# A minibinder against a bacterial MmcQ/YjbR protein

Our starting design was a helical minibinder of 69 residues, set against a bacterial DNA-binding protein of the MmcQ/YjbR family. Every structure and effect described here came from computational prediction, and real binding may differ.

The target sequence: MTPNDVRKLALSLPEAEEQAHFDKPSFRVRGKIFATLWEKEKRAVLKLSLEEQEAFVKLQPEVFAVTPWGHQGWTSVELARVDRALLGKLLVEAWRRIAPKRVVAAWDAAHPRAPAK

The starting binder: SDEELDDYEIMYGLEYMRSLIFAFKNGETEETIKKAEITIKSTKKKPKNKIYREGRKMAEKILKEVKAQ

This is the structural model for those sequences.
């Protein structure tokens, strides 16, 4: 995946907006960040659950890393190595954690199965 | 609470502000101006946050000092 692939996917989610966070692109719902892009490094940073972060860092350490601020699940993802479908699911989950519940419920009803790719 | 200020947004902002200080101390004038202006712009988005308020004041002071040289 590329940083622009992540941007397109993040902005496809309801109420998602792109806003700079200092020198990095960030993706937000109602001002709350669910992901950032590190375009030069070709990485994305997403909030995972602590359980997800532990599992992915253990199972795929070449793809997933704990950020220096990772005690709340903020996880760095190597975009060149990550499975595209997995990152898509993780990005939706990060958005789901911060979006309003009615918005999430409507989205879930319209997306009972993730598309292949 | 102050632990809610411990999210990635605040912590990355602190690292960016440190990089502004380092650019200023190293005499990197163009980089210092750029980082100070970005810091001021970004910290205005949370005007009541203590960390952002202090960082904005610092960035404004650095910007004034660099322009006076």
């Amino acid at each position: 995946m590329t940083p622009n692939d992540v941007r397109k996917l993040a902005l496809s989610l309801p109420e998602a907006e792109e806003q700079a966070h200092f020198d990095k692109p960030s993706f937000r719902v109602r001002g709350k960040i669910f992901a950032t892009l590190w375009e030069k490094e070709k990485r994305a940073v997403l909030k995972l659950s602590l359980e997800e972060q532990e599992a992915f860092v253990k199972l795929q350490p070449e793809v997933f890393a704990v950020t220096p601020w990772g005690h709340q699940g903020w996880t760095s993802v190597e975009l060149a190595r990550v499975d595209r479908a997995l990152l898509g699911k993780l990005l939706v989950e990060a958005w789901r954690r911060i979006a309003p519940k009615r918005v999430v419920a409507a989205w879930d009803a319209a997306h009972p199965r993730a598309p292949a790719k | 609470s102050d632990e809610e200020l411990d999210d990635y947004e605040i912590m990355y902002g602190l690292e960016y502000m440190r990089s502004l200080i380092f650019a200023f101390k190293n005499g990197e004038t163009e980089e210092t101006i750029k980082k100070a202006e970005i810091t001021i712009k970004s910290t205005k988005k949370k005007p009541k946050n203590k960390i952002y308020r202090e960082g904005r004041k610092m960035a404004e002071k650095i910007l004034k000092e660099v322009k006076a040289q």

The binder's helix 1 lay across the target's strands. Its Tyr8 hydrogen-bonded to target Thr36 and Trp38, its Glu9 formed a salt bridge with target Arg28, and its Tyr12 hydrogen-bonded to target Asp23. Next door, the target's Phe22 reached from a loop into a pocket formed by all three binder helices. Each new design was built on the current lead, the best so far, and compared with it.

## Helix 1 and the loop before it

The first design, p.Asp6Ala + p.Glu9Gln, was predicted to bind worse than the start. Binder position 6, in the loop, gave up a faint contact with target Gln72. Gln9 still lay against target His21 and Ile33 and found the backbone of Gly31, but the salt bridge to Arg28 was gone. That lost charge was a plausible cause, though the edits were not separated.

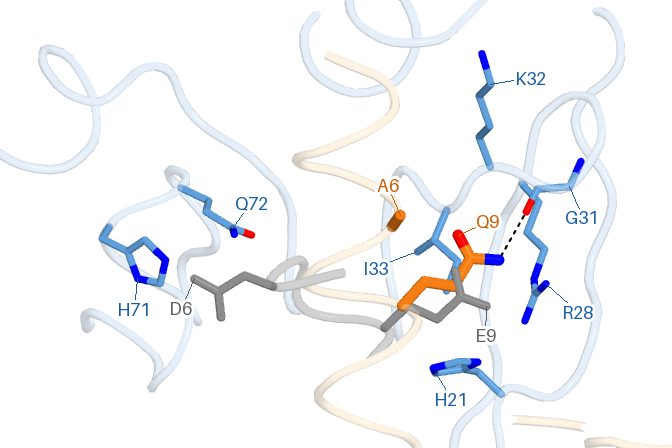
The p.Asp6Ala + p.Glu9Gln edits near target His21, Arg28 and Gln72, with old side chains gray, new ones orange and target residues blue. Each close-up shows one of several predicted models, with close polar atoms joined by dashes; only those that persist from model to model count as bonds in the text.

Next came p.Glu15Phe, which was predicted to boost binding greatly and became the current lead. The contacts hardly explained it. The glutamate had only grazed target Trp69, and the phenylalanine made no steady contact, although binder Tyr8 now also rested on target Ile33. Perhaps a nonpolar ring suited the neighborhood of a tryptophan better than a charge did.

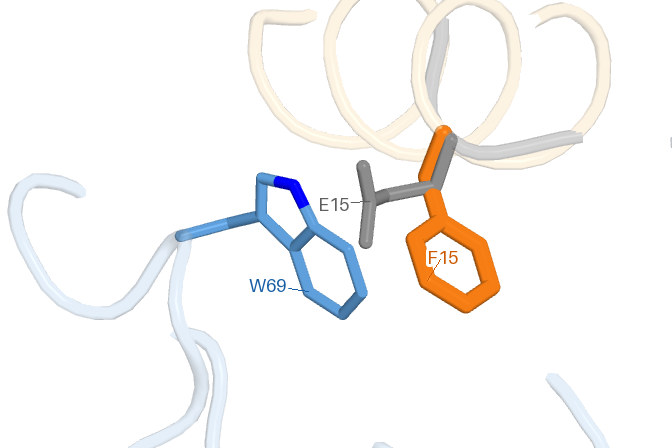
The p.Glu15Phe edit with target Trp69.

With p.Asp7Glu + p.Tyr16Arg, the binder was predicted to bind far more weakly. In helix 1, Asp7 had leaned on target Gln72, and Tyr16 on target Phe22 and Asp23. The variant could not be placed reliably. Losing an aromatic neighbor of Phe22 may have mattered, but the longer acid could also have contributed.

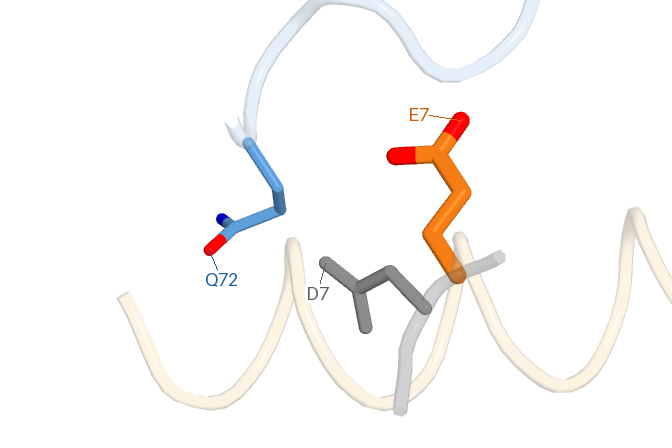
The p.Asp7Glu edit beside target Gln72, laid onto the earlier design's pose.

## The pocket around target Phe22

In helix 2, p.Thr43Trp was predicted to be severely damaging. The compact threonine had sat against target Phe22, and with tryptophan no convincing complex emerged. The bulky indole probably crowded the space that the target's ring needed.

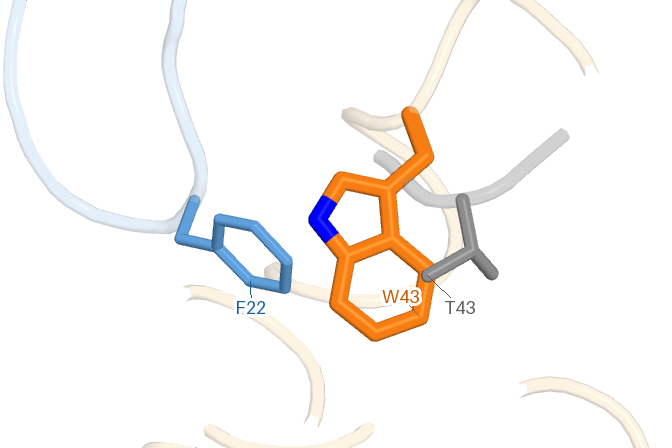
The p.Thr43Trp edit beside target Phe22, superimposed on the earlier design's pose.

The pair p.Gly13Phe + p.Ser42Glu was predicted to be tolerated, with binding about unchanged, and was not kept. Phe13 in helix 1 pressed on target Phe22, which glycine had scarcely reached. Glu42 in helix 2 preserved serine's hydrogen bond to the Phe22 backbone and added contact with target His21. Meanwhile, binder Asp6 lost its hold on target Lys47 and Trp74, so gains and losses may have canceled.

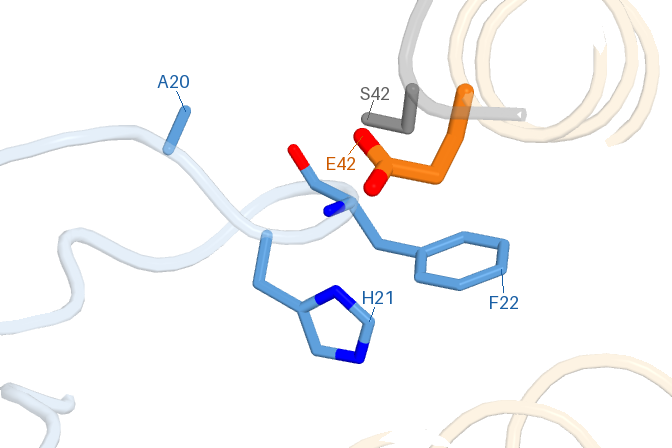
The p.Ser42Glu edit with target Ala20, His21 and Phe22.

## The middle of helix 1

For p.Glu9Val + p.Met11Phe, the prediction was much worse binding. Phe11 lay on target Trp69, as methionine had. Valine at position 9, however, only brushed target His21 and Ile33, and lost both the backbone hydrogen bond to His21 and the salt bridge to Arg28. That made valine the likelier cause.

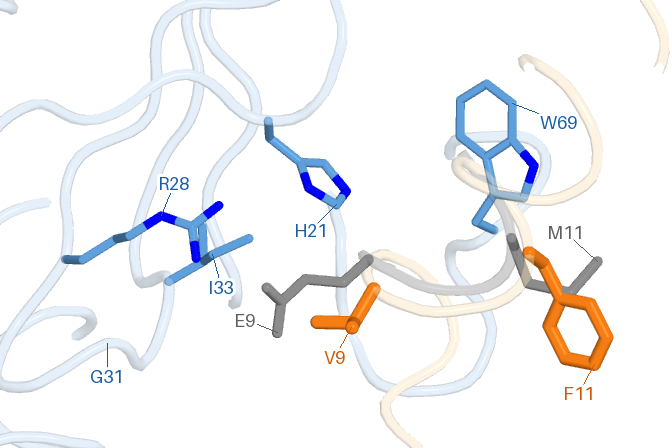
The p.Glu9Val + p.Met11Phe edits with target His21, Arg28, Ile33 and Trp69.

On its own, p.Glu9Arg was predicted to diminish binding sharply. The lead's glutamate had paired with target Arg28, whereas this design found no dependable position on the target. Setting one positive charge against another presumably turned attraction into repulsion.

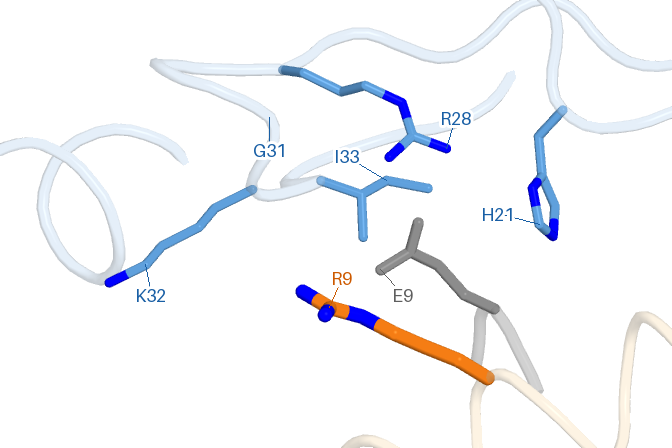
The p.Glu9Arg edit near target His21, Arg28 and Ile33, laid onto the earlier design's pose.

The design carrying p.Met11Ala + p.Tyr12Leu was predicted to bind more weakly. Alanine still touched target Trp69. Leucine kept tyrosine's contacts with target His21, Trp38 and Trp69, but no longer reached Phe22 or Lys24 and had no hydroxyl to offer Asp23. The visible losses thus pointed mainly to position 12.

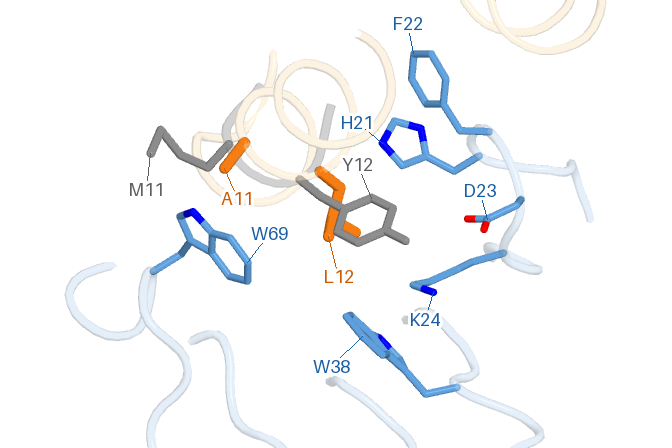
The p.Met11Ala + p.Tyr12Leu edits with target His21, Asp23, Trp38 and Trp69.

## Helices 2 and 3 and the target's His21–Phe22 turn

We then came to p.Thr29Ile + p.Ser42Glu, which was predicted to be advantageous and became the current lead, with Phe15 retained. Position 29 in helix 2 had no lasting target contact before or after. Glu42 kept the hydrogen bond to the backbone of target Phe22, and this time both rested against target His21 and hydrogen-bonded to it. Its longer reach seemed useful, although this pair alone could not assign the credit.

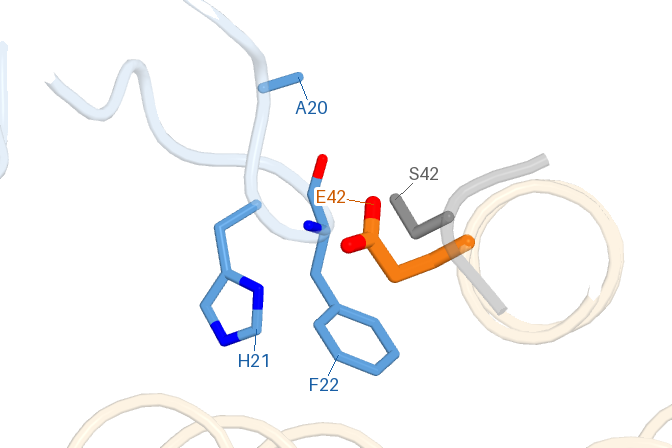
The p.Ser42Glu edit near target Ala20, His21 and Phe22.

Binding was predicted to be far worse with p.Gly13Leu + p.Glu42Phe. Leu13 gained contact with target Phe22, and Phe42 lay against target Ala20 and Phe22, but glutamate's hydrogen bonds vanished. Binder Glu9 also lost its backbone hydrogen bond to target His21. Extra nonpolar surface apparently could not replace those polar links.

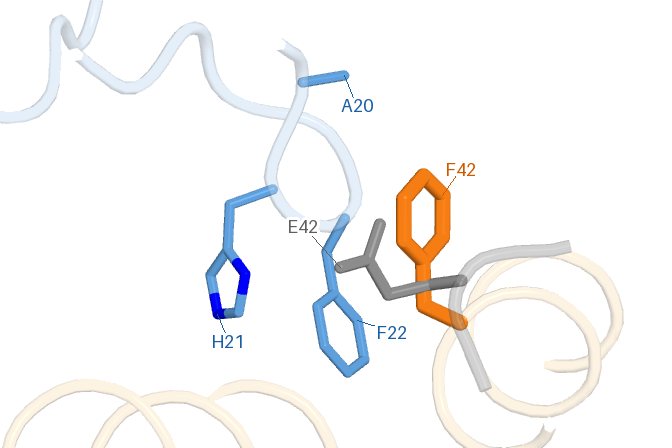
The p.Glu42Phe edit with target Ala20, His21 and Phe22.

In the loop before helix 2, p.Glu28Asp was predicted to be tolerated, making essentially no difference, and the lead stayed. Neither acid engaged the target, so shortening the side chain while keeping its charge probably left the interface undisturbed.

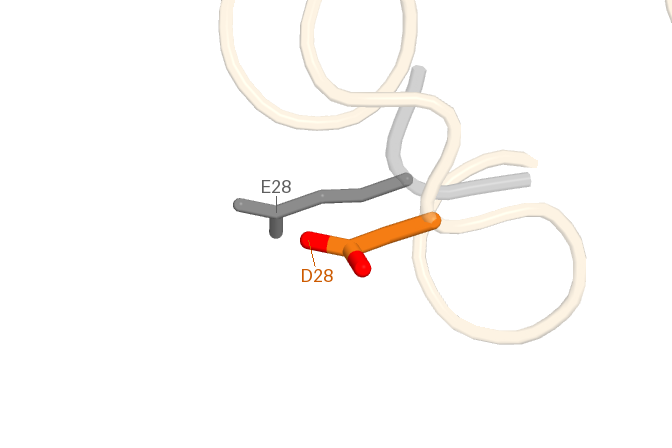
The p.Glu28Asp edit, with no target residue close enough to be drawn.

Over in helix 3, p.Tyr52Glu was predicted to be highly damaging. Tyrosine had supplied a wall of the pocket for target Phe22, and the glutamate design had no trustworthy binding arrangement. A small charged group was likely a poor substitute for a broad ring.

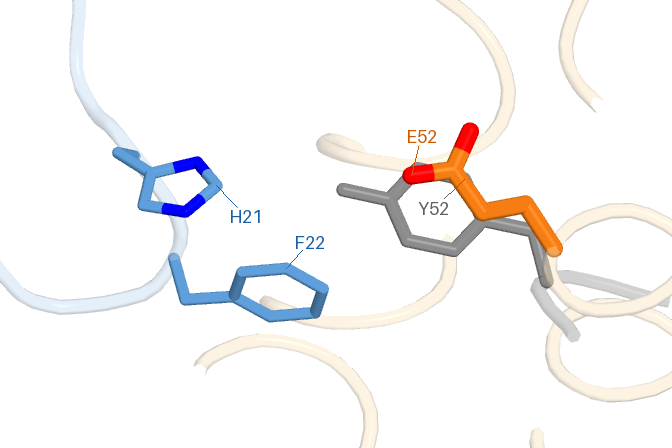
The p.Tyr52Glu edit with target His21 and Phe22.

Restoring the original serine with p.Glu42Ser was predicted to diminish binding greatly. Serine still bonded to the backbone of target Phe22, but lost both the packing and the hydrogen bond to His21. Recovered contacts, including binder Asp6's salt bridge to target Lys47, evidently did not compensate. Because Ile29 stayed in place, this design isolated the value of Glu42 in the current lead.

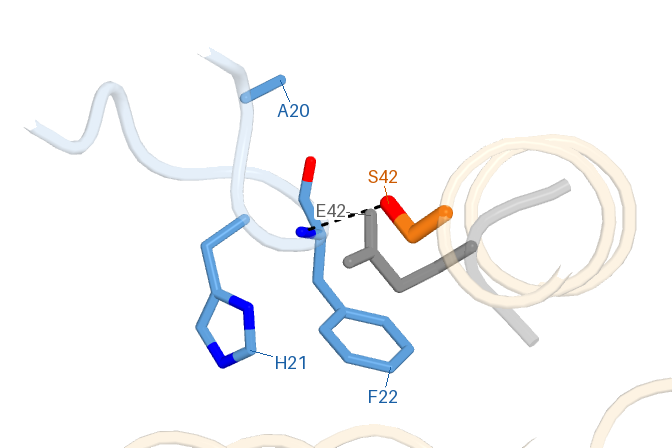
The p.Glu42Ser edit with target Ala20, His21 and Phe22.

## Across the interface, from Phe22 to Trp74

The combination p.Asp6Pro + p.Tyr52Ile was predicted to bind far worse, and its placement was uncertain. Binder Asp6 had lightly touched target Ile33, while Tyr52 had flanked target Phe22. Proline may have constrained the binder's loop, or isoleucine may have been too small for the pocket wall. The latter would fit with the glutamate result at position 52.

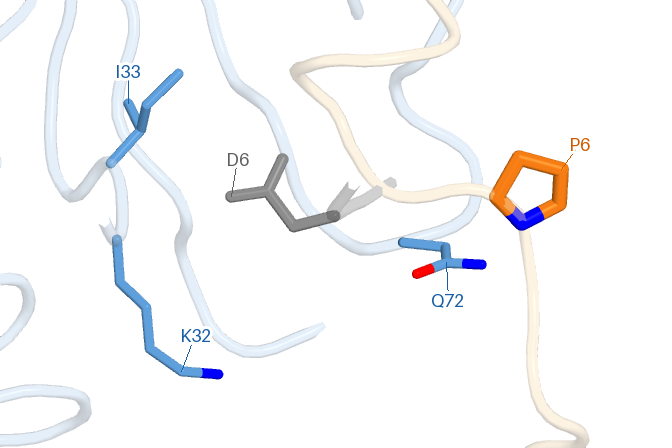
The p.Asp6Pro edit near target Lys32, Ile33 and Gln72, laid onto the earlier design's pose.

A large drop in binding was predicted for p.Tyr12Arg + p.Glu42Thr. Binder Tyr12 had spanned the target from Asp23 to Trp69, and Glu42 had gripped target His21 and Phe22. No credible complex remained. Arginine might have paired with Asp23 but lacked the aromatic ring, and threonine was probably too short to bond with His21.

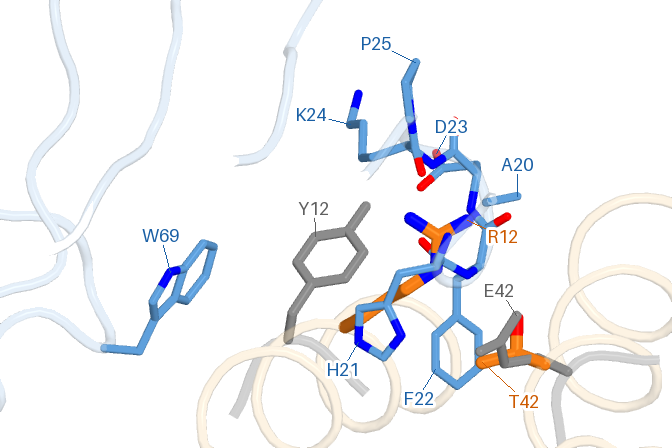
The p.Tyr12Arg + p.Glu42Thr edits near target His21, Phe22, Asp23 and Trp69, superimposed on the earlier design's pose.

Back in helix 1, p.Glu9Lys was predicted to bind much more weakly. It removed the acidic partner of target Arg28 and left the binder without a well-defined position. Lysine and arginine had now each behaved this way alone, supporting the inference that charge mattered here.

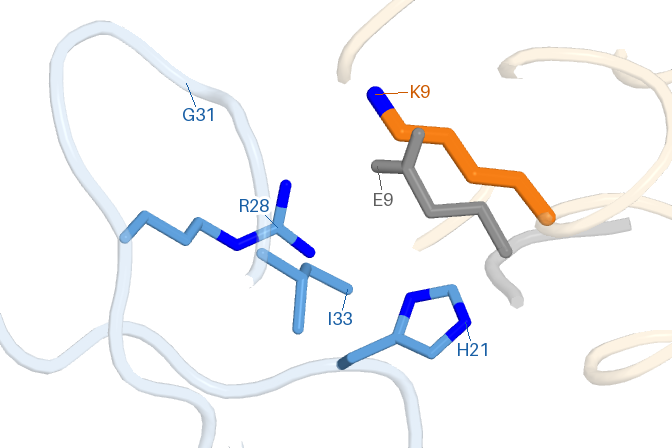
The p.Glu9Lys edit near target His21, Arg28 and Ile33, laid onto the earlier design's pose.

The design with p.Tyr12Ile + p.Glu42Leu was predicted to bind far worse. Neither new side chain could reproduce the old hydrogen bonds, from Tyr12 to target Asp23 and from Glu42 to target His21 and Phe22. With no reliable complex to inspect, the share of each edit remained unknown.

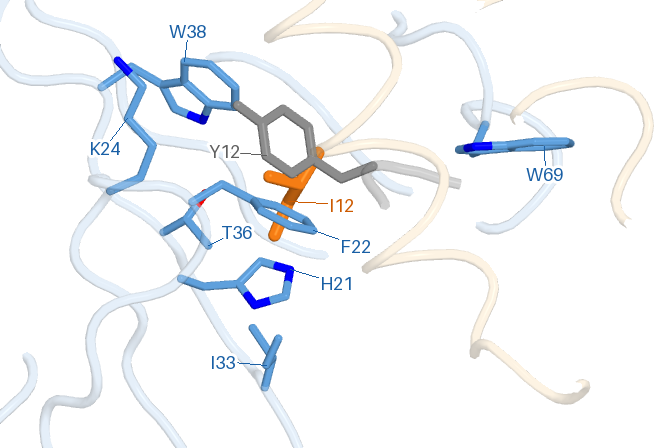
The p.Tyr12Ile edit with target His21, Phe22, Trp38 and Trp69.

For p.Met11Gly + p.Arg53Lys, the binder was predicted to bind more tightly, and both edits entered the current lead. Methionine had rested on target Trp69, which glycine only skimmed, and position 53 in helix 3 made no steady target contact either way. These contacts did not explain the gain. Helix 1 may have settled differently without the methionine, but neither edit was tested alone.

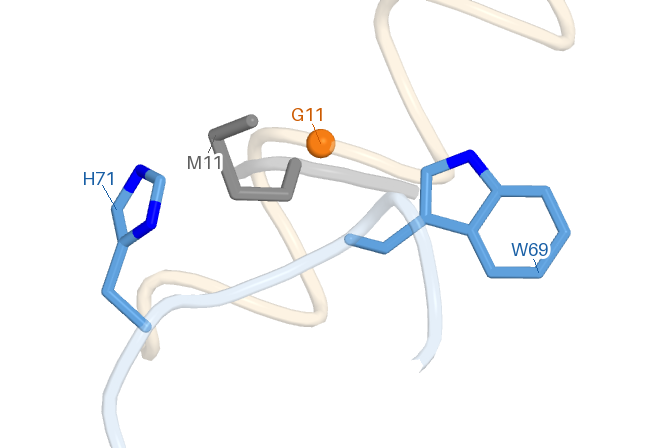
The p.Met11Gly edit with target Trp69 and His71.

At the start of helix 1, p.Asp6Lys + p.Asp7Tyr was predicted to be very damaging. In the current lead, Asp6 hydrogen-bonded to target Trp74, while Asp7 lay against target Gly70 and Gln72 and bonded to the backbone of His71. The variant could not be docked with confidence. Reversed charge near target Lys47, or added bulk against the target's loop, could have been responsible.

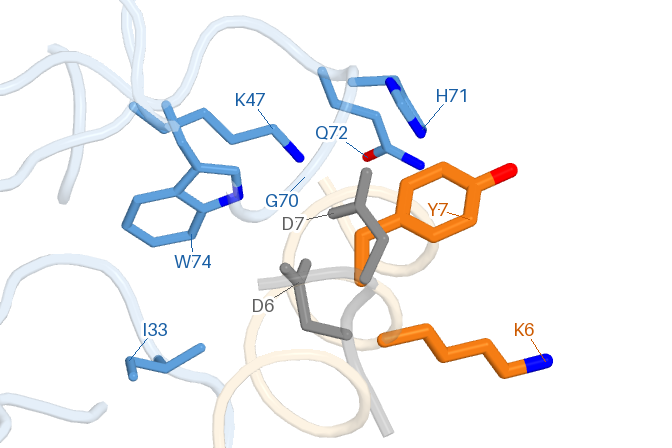
The p.Asp6Lys + p.Asp7Tyr edits near target Lys47, His71, Gln72 and Trp74, laid onto the earlier design's pose.

## What this target wants

The best design overall carried p.Met11Gly + p.Glu15Phe + p.Thr29Ile + p.Ser42Glu + p.Arg53Lys. It was predicted to bind far better than the start, with a confidently modelled interface in which Phe15 now rested on target Trp69.

Its sequence: SDEELDDYEIGYGLFYMRSLIFAFKNGEIEETIKKAEITIKETKKKPKNKIYKEGRKMAEKILKEVKAQ

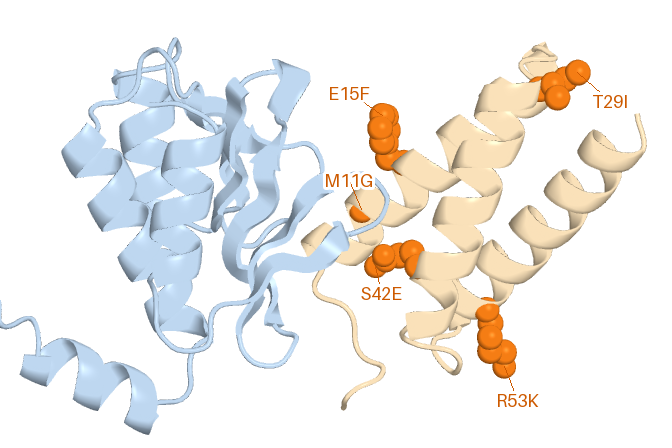
The whole final complex, with the target pale blue, the binder pale orange and the side chains that differ from the start as orange spheres.

Along helix 1, the predictions favored aromatic side chains and well-placed acids. Binder Tyr8, never edited, hydrogen-bonded to target Thr36 and Trp38 amid extensive packing. Position 9 called for glutamate facing target Arg28, position 12 for a tyrosine reaching target Asp23, and position 15 for phenylalanine near target Trp69. Aspartates at positions 6 and 7 met the target around Trp74 and His71, though they were only changed in pairs of edits. Position 11 did not need a large side chain.

Around target Phe22, the predictions favored a fitted pocket of binder Tyr16, Met17, Ile38, Thr39 and Tyr52, with glutamate at position 42 bonding to target His21 and the Phe22 backbone. They argued against a positive charge at position 9, tryptophan at 43, an acid at 52, and giving up the hydrogen bonds at 12 and 42 for purely nonpolar contact.